Variants of a minibinder against an aldehyde dehydrogenase

The target is an aldehyde dehydrogenase from Alcaligenaceae.

Target sequence: MAIFKVSARDGSVSLVIRARCISCARQIAVQRSPSTEVRLWRDPARSAVTLIENPEQYGYLREGRQGFIERIQHG

Starting binder: NLKISDFLSKKQIQRVINLIESRLKKGVSSIDIFDEVAEFVEEILGDPEEADRAMAALYDEVYEEYGPKNFNEFIKSMLAYLKERRNQ

Folding the sequences together gives this model.
Amino acid sequence: MAIFKVSARDGSVSLVIRARCISCARQIAVQRSPSTEVRLWRDPARSAVTLIENPEQYGYLREGRQGFIERIQHG
Amino acid sequence: NLKISDFLSKKQIQRVINLIESRLKKGVSSIDIFDEVAEFVEEILGDPEEADRAMAALYDEVYEEYGPKNFNEFIKSMLAYLKERRNQ
């Protein structure tokens, strides 16, 4: 499993998600977020998905099922 | 604006249709089917960012044409949409 950071491009919020692929991470973001955020998480122009290359240094575990890990509200 | 046919050929769309139909017959959950389609599109395109855009286009077109639905109905709508795009 990979650890992805799904980030709003306006810098307001990021999600940390264990998933098999980028689009899988977006789907988990949609499922675990308010319905008003569906377009935010599905649209690559409004949010980005990036791989966290060393997730263990942040305490994130690659082993496990796909799932939502945390929501990080910025500023 | 972008459509799944901007990313996949008719043959490739048929391969995705076949995947969805095969997994539905086996009783695979709609969440797992979506994940398999996403991974398969990434394999076909060979570029994770292009696959991300392709899946976003597919999702948006299905949502716009068939409306908001529970995820089981969404997968069925996705199948119907892909069959229509294959035939164009």
């Amino acid at each position: 499993m990979a650890i992805f950071k799904v980030s709003a491009r306006d810098g307001s919020v990021s999600l940390v998600i264990r998933a098999r692929c980028i689009s899988c991470a977006r789907q988990i973001a949609v499922q675990r977020s308010p319905s008003t955020e569906v377009r935010l998480w599905r649209d690559p122009a409004r949010s980005a998905v990036t791989l966290i290359e060393n997730p263990e240094q942040y305490g994130y575990l690659r082993e496990g099922r796909q799932g939502f890990i945390e929501r990080i509200q910025h500023g | 604006n972008l459509k799944i046919s901007d990313f996949l050929s008719k043959k490739q769309i048929q391969r995705v249709i076949n995947l969805i139909e095969s997994r539905l017959k086996k009783g695979v959950s709609s969440i797992d089917i979506f994940d398999e389609v996403a991974e398969f599109v990434e394999e076909i395109l060979g570029d994770p960012e292009e696959a991300d855009r392709a899946m976003a286009a597919l999702y948006d077109e299905v949502y716009e044409e068939y409306g908001p639905k529970n995820f089981n109905e969404f997968i069925k709508s996705m199948l119907a949409y892909l069959k229509e795009r294959r035939n164009q």

All structures and outcomes here reflect how a computer model sees the interface, and none is a laboratory measurement.

1. What does histidine in place of the binder's Asp35 do? Predicted binding is improved, and this mutant becomes the current lead. On helix 2, the aspartate forms a salt bridge with target Arg20, lies against Cys24 and hydrogen-bonds to Gln66. Histidine gives up the salt bridge and rests on target Cys24 and Ile28, so its ring may be covering this rather nonpolar patch well enough to repay the lost charge pair.

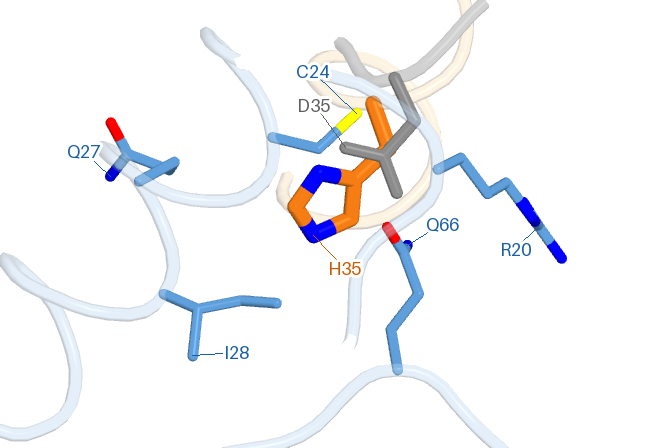
Histidine (orange) in place of binder Asp35 (gray), with target Arg20, Cys24, Ile28 and Gln66 in blue. Each close-up shows one of several predicted models, with close polar atoms joined by dashes; the text counts only contacts that most of the models share.

2. How does tyrosine in place of the binder's Ala38 fare? It is predicted to weaken binding greatly. The alanine, also on helix 2, just grazes target Cys21, Ser23 and Cys24, whereas the tyrosine mutant cannot be placed on the target with confidence. The likely reason is that the helix passes too close to the target here to admit an aromatic ring.

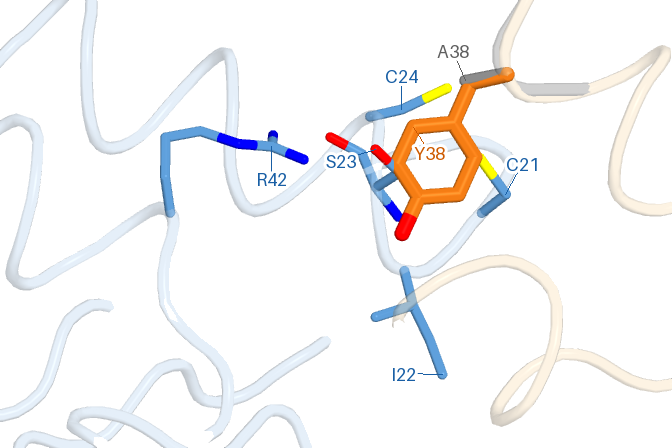
Tyrosine in place of binder Ala38, overlaid on the earlier pose beside target Cys21, Ser23 and Cys24.

3. What about glutamate in place of Tyr63, on the binder's helix 3? Predicted binding is improved, and the mutation joins His35 in the current lead. Neither side chain holds a consistent contact with the target in this comparison, so the contacts do not explain the gain. One possibility is that an added negative charge suits a target face rich in arginine.

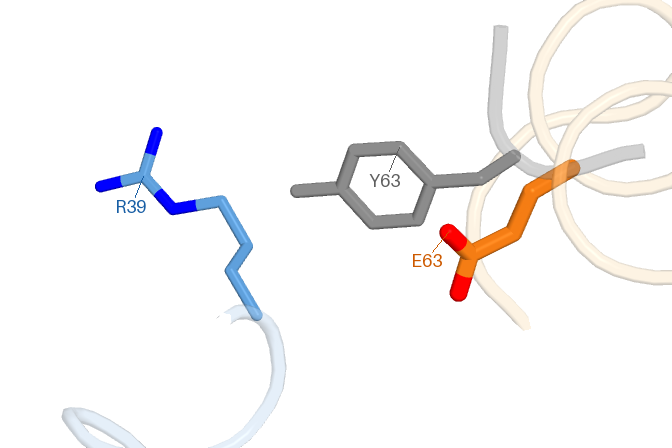
Glutamate in place of binder Tyr63, shown with target Arg39.

4. What follows from leucine in place of Phe71, on the binder's helix 4? Predicted binding is reduced, so phenylalanine stays. Its ring lies against target Gln27, which leucine only brushes. Both side chains are hydrophobic, which suggests that the reach and flat face of the ring matter more than nonpolar character alone.

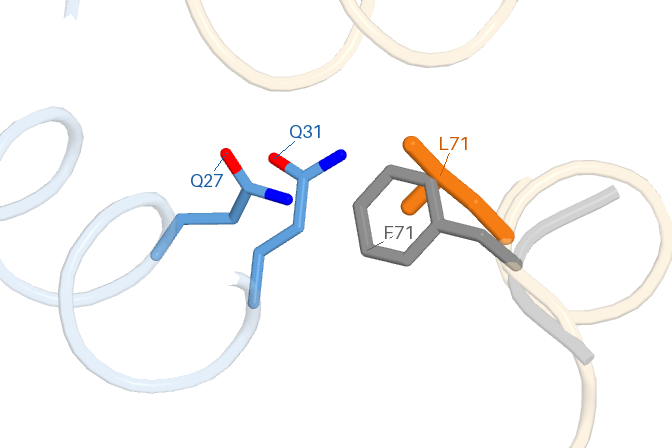
Leucine in place of binder Phe71, with target Gln27 and Gln31.

5. Does serine in place of the binder's His35 make a difference? Predicted binding is essentially unchanged, and the current lead keeps histidine. In that design His35 touches target Cys24 and Ile28 and also hydrogen-bonds to Gln66. Serine keeps the hydrogen bond but leans on Arg20. Elsewhere, binder Ile31 meets target Gln27, binder Asp32 pairs with target Arg20 and binder Phe34 reaches target Ser23, while binder Glu39 leaves target Cys21. These gains and losses appear to cancel.

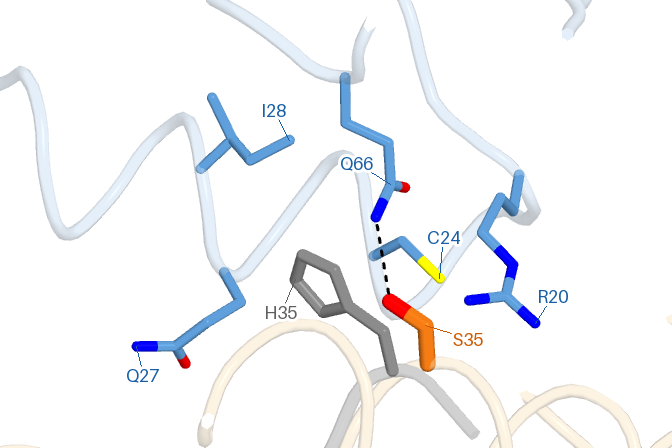
Serine in place of binder His35, with target Arg20, Cys24, Ile28 and Gln66.

6. What happens with asparagine in place of the binder's Phe34? Predicted binding is sharply reduced. This helix 2 phenylalanine sits against target Gln27, and the smaller, polar asparagine hardly reaches it. A new contact between binder Phe71 and target Gln31 does not make up the difference. Together with the leucine mutant at position 71, this suggests that Gln27 is best covered by both aromatic rings.

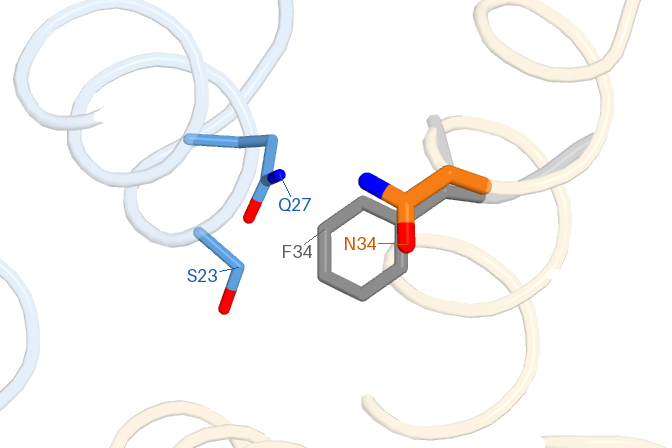
Asparagine in place of binder Phe34, with target Ser23 and Gln27.

7. How does the binder respond to serine in place of Asp52, on helix 3? The mutation is predicted to weaken binding severely. Aspartate rests against target Ile22 and Arg26 and forms a salt bridge with the arginine. With serine, no reliable arrangement of the complex emerges. A short, neutral side chain cannot replace that charge pair, which may be an anchor for the helix.

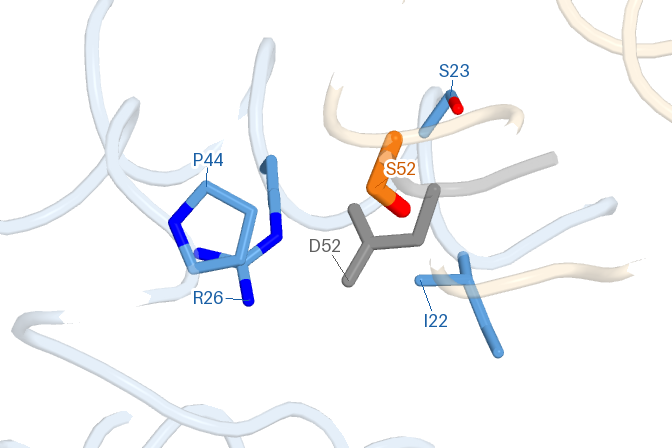
Serine in place of binder Asp52, with target Ile22, Ser23, Arg26 and Pro44.

8. And tyrosine in place of the binder's Asp52? Predicted binding is again greatly reduced. The salt bridge to target Arg26 disappears, and the binder adopts a different pose, with the tyrosine against target Phe4, Ile22, Thr50 and Leu51. The ring finds surface to cover, but apparently at the cost of a more favorable arrangement of the whole binder.

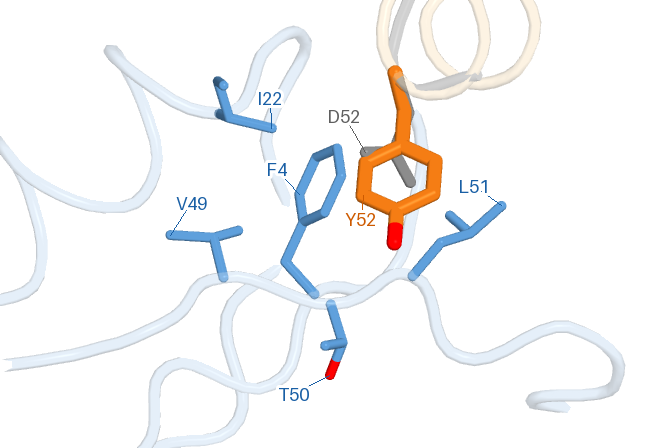
Tyrosine in place of binder Asp52, with the earlier binder overlaid on the new pose near target Phe4, Ile22, Thr50 and Leu51.

9. What comes of serine in place of Ile31 together with asparagine in place of His35, both on the binder's helix 2? The pair is predicted to weaken binding by a wide margin. Ile31 only skims target Gln31, and serine instead hydrogen-bonds to target Gln27. Asparagine keeps histidine's contact with target Cys24 but loses Ile28 and the hydrogen bond to Gln66. Two smaller polar side chains may bury less surface, though neither mutation can be blamed individually.

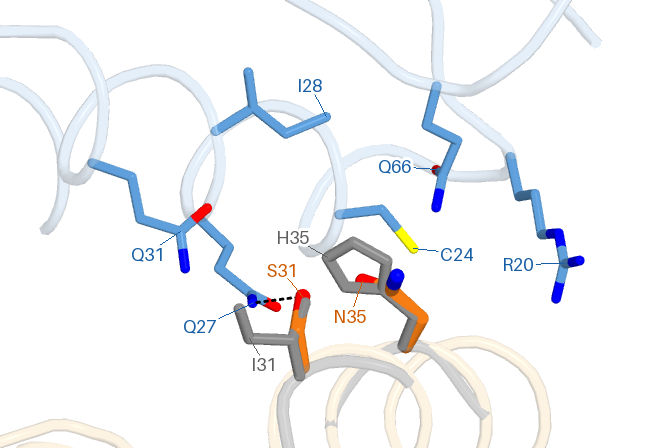
Serine in place of binder Ile31 and asparagine in place of His35, with target Cys24, Gln27, Ile28, Gln31 and Gln66.

10. What is the effect of leucine in place of the binder's Asp52? Predicted binding is much reduced, and the mutant's position on the target is uncertain. Leucine branches much as aspartate does and might be expected to suit target Ile22, but it offers Arg26 no charge. With small, aromatic and aliphatic replacements all faring poorly, the carboxylate looks like the important feature.

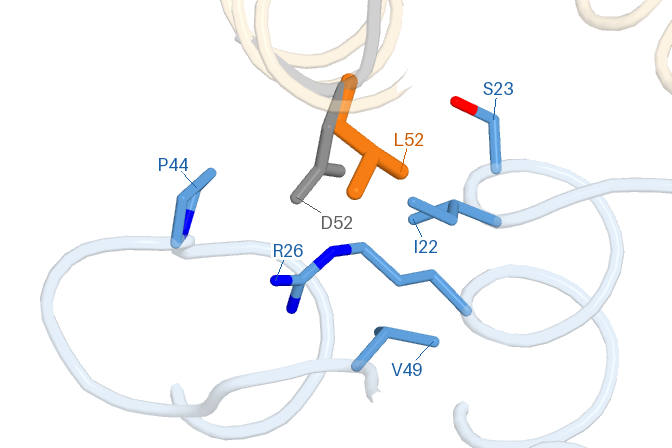
Leucine in place of binder Asp52, overlaid on the earlier pose beside target Ile22, Arg26 and Pro44.

11. How does the binder do with tyrosine in place of Ile31 and lysine in place of Glu50? Predicted binding is reduced. Tyrosine makes fuller contact with target Gln31 than isoleucine does, while position 50, on helix 3, has no lasting target contact before or after. The contacts leave the loss unexplained. Turning a negative charge positive could be unfavorable toward this arginine-rich site, but the two effects cannot be separated.

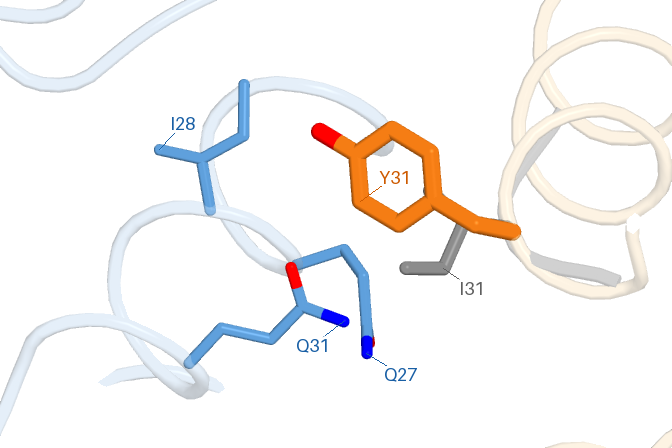
Tyrosine in place of binder Ile31, with target Gln27, Ile28 and Gln31.

12. What does isoleucine in place of the binder's Ala38 bring? It is predicted to weaken binding drastically. Alanine's light contacts with target Cys21, Ser23 and Cys24 give way to a complex that cannot be modelled with confidence. Isoleucine is smaller than the tyrosine tried earlier, yet it too seems to crowd the site. A light contact need not mean spare room.

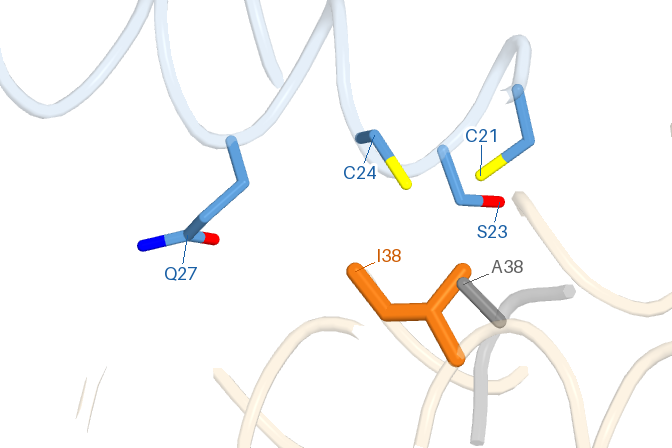
Isoleucine in place of binder Ala38, with target Cys21, Ser23, Cys24 and Gln27.

13. What about isoleucine in place of Pro48, on the binder's helix 3? Predicted binding is reduced. Isoleucine settles against target Ile22, which proline scarcely reaches, and binder Asp52 gains a contact with target Pro44, so the contacts do not account for the decline. Proline often suits the first turn of a helix, and its rigid backbone may be worth more here than the added packing.

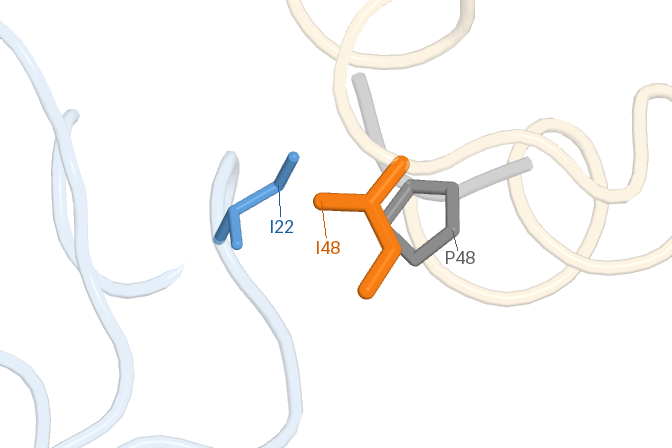
Isoleucine in place of binder Pro48, with target Ile22.

14. What if the binder carries tyrosine in place of both Ile31 and Asp52? This mutant is predicted to weaken binding, though less than Tyr52 alone. The pose shifts, and position 31 trades its faint contact with target Gln31 for packing against Gln66 and a hydrogen bond to that residue's backbone. Tyr52 lies against target Arg26, Gln27 and Arg42, with no salt bridge. Binder Glu36 gains target Arg20, and binder Glu42 gains target Cys21 and the Ser23 backbone, but binder His35, Met55 and Ala56 lose target Gln66, Ser23 and Pro44, respectively. The new contacts seem to compensate only in part.

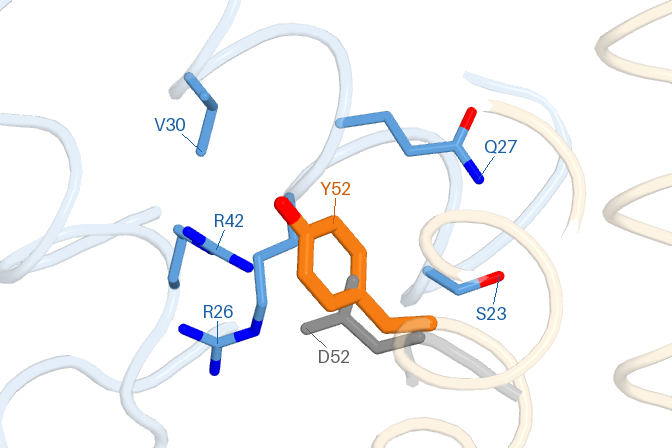
Tyrosine in place of binder Asp52, with the earlier binder overlaid on the new pose near target Arg26, Gln27 and Arg42.

15. How do tryptophan in place of Arg53 and leucine in place of Tyr59 fare on the binder's helix 3? Together they are predicted to strengthen binding, and both enter the current lead. Arg53 has no regular partner, whereas tryptophan lies on the target loop at Pro44 and Ala45, and binder Asp52 also gains Pro44. Leucine loses tyrosine's hydrogen bond and most of its contact with target Arg42. An indole ring against proline is a plausible source of the gain, but neither mutation is tested alone.

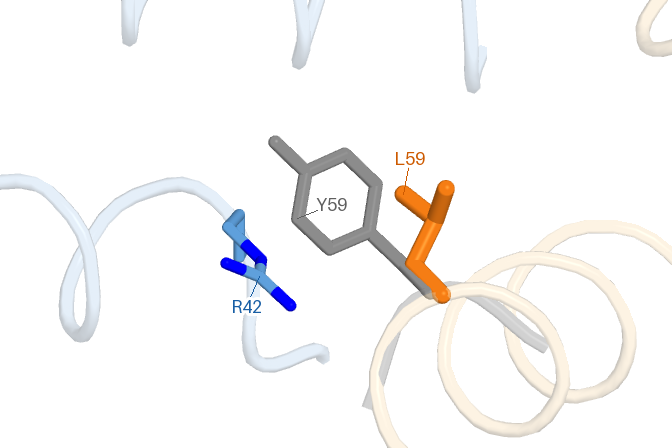
Leucine in place of binder Tyr59, with target Arg42.

16. What results from methionine in place of Ile31 and aspartate in place of His35 in the binder? Predicted binding is about unchanged, and neither mutation is carried forward. Methionine, like isoleucine, only grazes target Gln31. His35 now rests on target Cys24 alone, and aspartate keeps that contact while restoring the Arg20 salt bridge and the Gln66 hydrogen bond. These polar bonds may only repay the cost of shedding water, and histidine's earlier advantage may depend on the rest of the sequence.

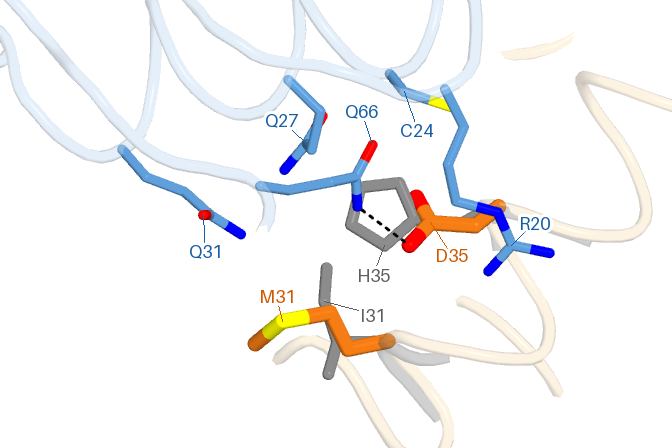
Methionine in place of binder Ile31 and aspartate in place of His35, with target Arg20, Cys24, Gln31 and Gln66.

17. What do asparagine in place of Met55 and glutamate in place of Leu59 do on the binder's helix 3? Predicted binding is greatly reduced. Methionine lies against target Ser23, which the shorter asparagine hardly touches. Glutamate turns leucine's slight contact with target Arg42 into packing and a salt bridge. Losing methionine's nonpolar bulk may outweigh that new charge pair, although either mutation could contribute to the loss.

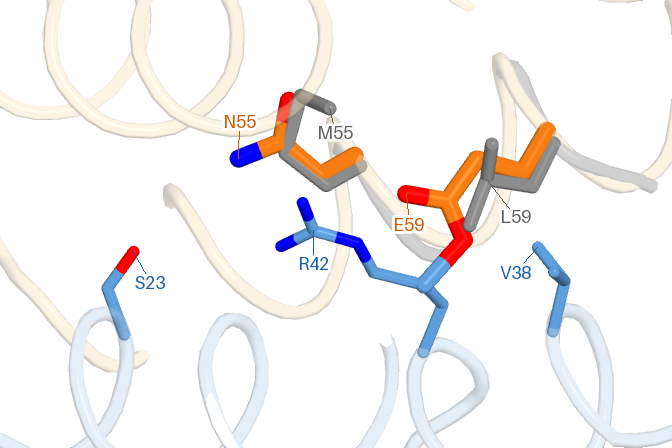
Asparagine in place of binder Met55 and glutamate in place of Leu59, with the earlier binder overlaid on the new pose near target Ser23, Val38 and Arg42.

The best design overall is mutant 15, which carries His35, Trp53, Leu59 and Glu63. Its predicted binding is greatly improved over the starting binder's, and its interface is modelled with confidence.

Final binder: NLKISDFLSKKQIQRVINLIESRLKKGVSSIDIFHEVAEFVEEILGDPEEADWAMAALLDEVEEEYGPKNFNEFIKSMLAYLKERRNQ

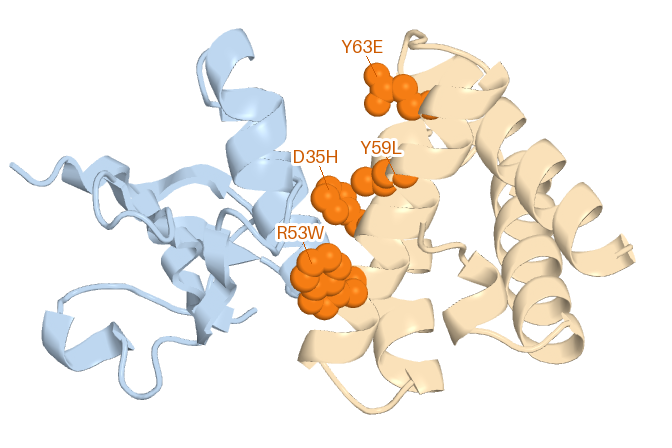
The final complex, with the target in pale blue, the binder in pale orange and the side chains that differ from the start as orange spheres.

So what does this target want from a binder? The predictions favor aspartate at binder position 52 to pair with target Arg26, aromatic rings at 34 and 71 against target Gln27, and a side chain as small as alanine at 38. With less certainty, since the evidence comes from paired mutations, they favor methionine at 55 against target Ser23 and tryptophan at 53 over target Pro44 and Ala45, accompanied by leucine at 59. Binder Asp60 and Glu63 both form salt bridges with target Arg42 in the final model. Position 35 does about equally well with histidine or serine, and proline is preferred to isoleucine at 48.

The predictions disfavor bulk at 38, neutral replacements at 52 and the loss of either phenylalanine ring. They also warn against judging a mutation by its new contacts alone, since several mutants gain packing, a hydrogen bond or a salt bridge and are still predicted to bind more weakly.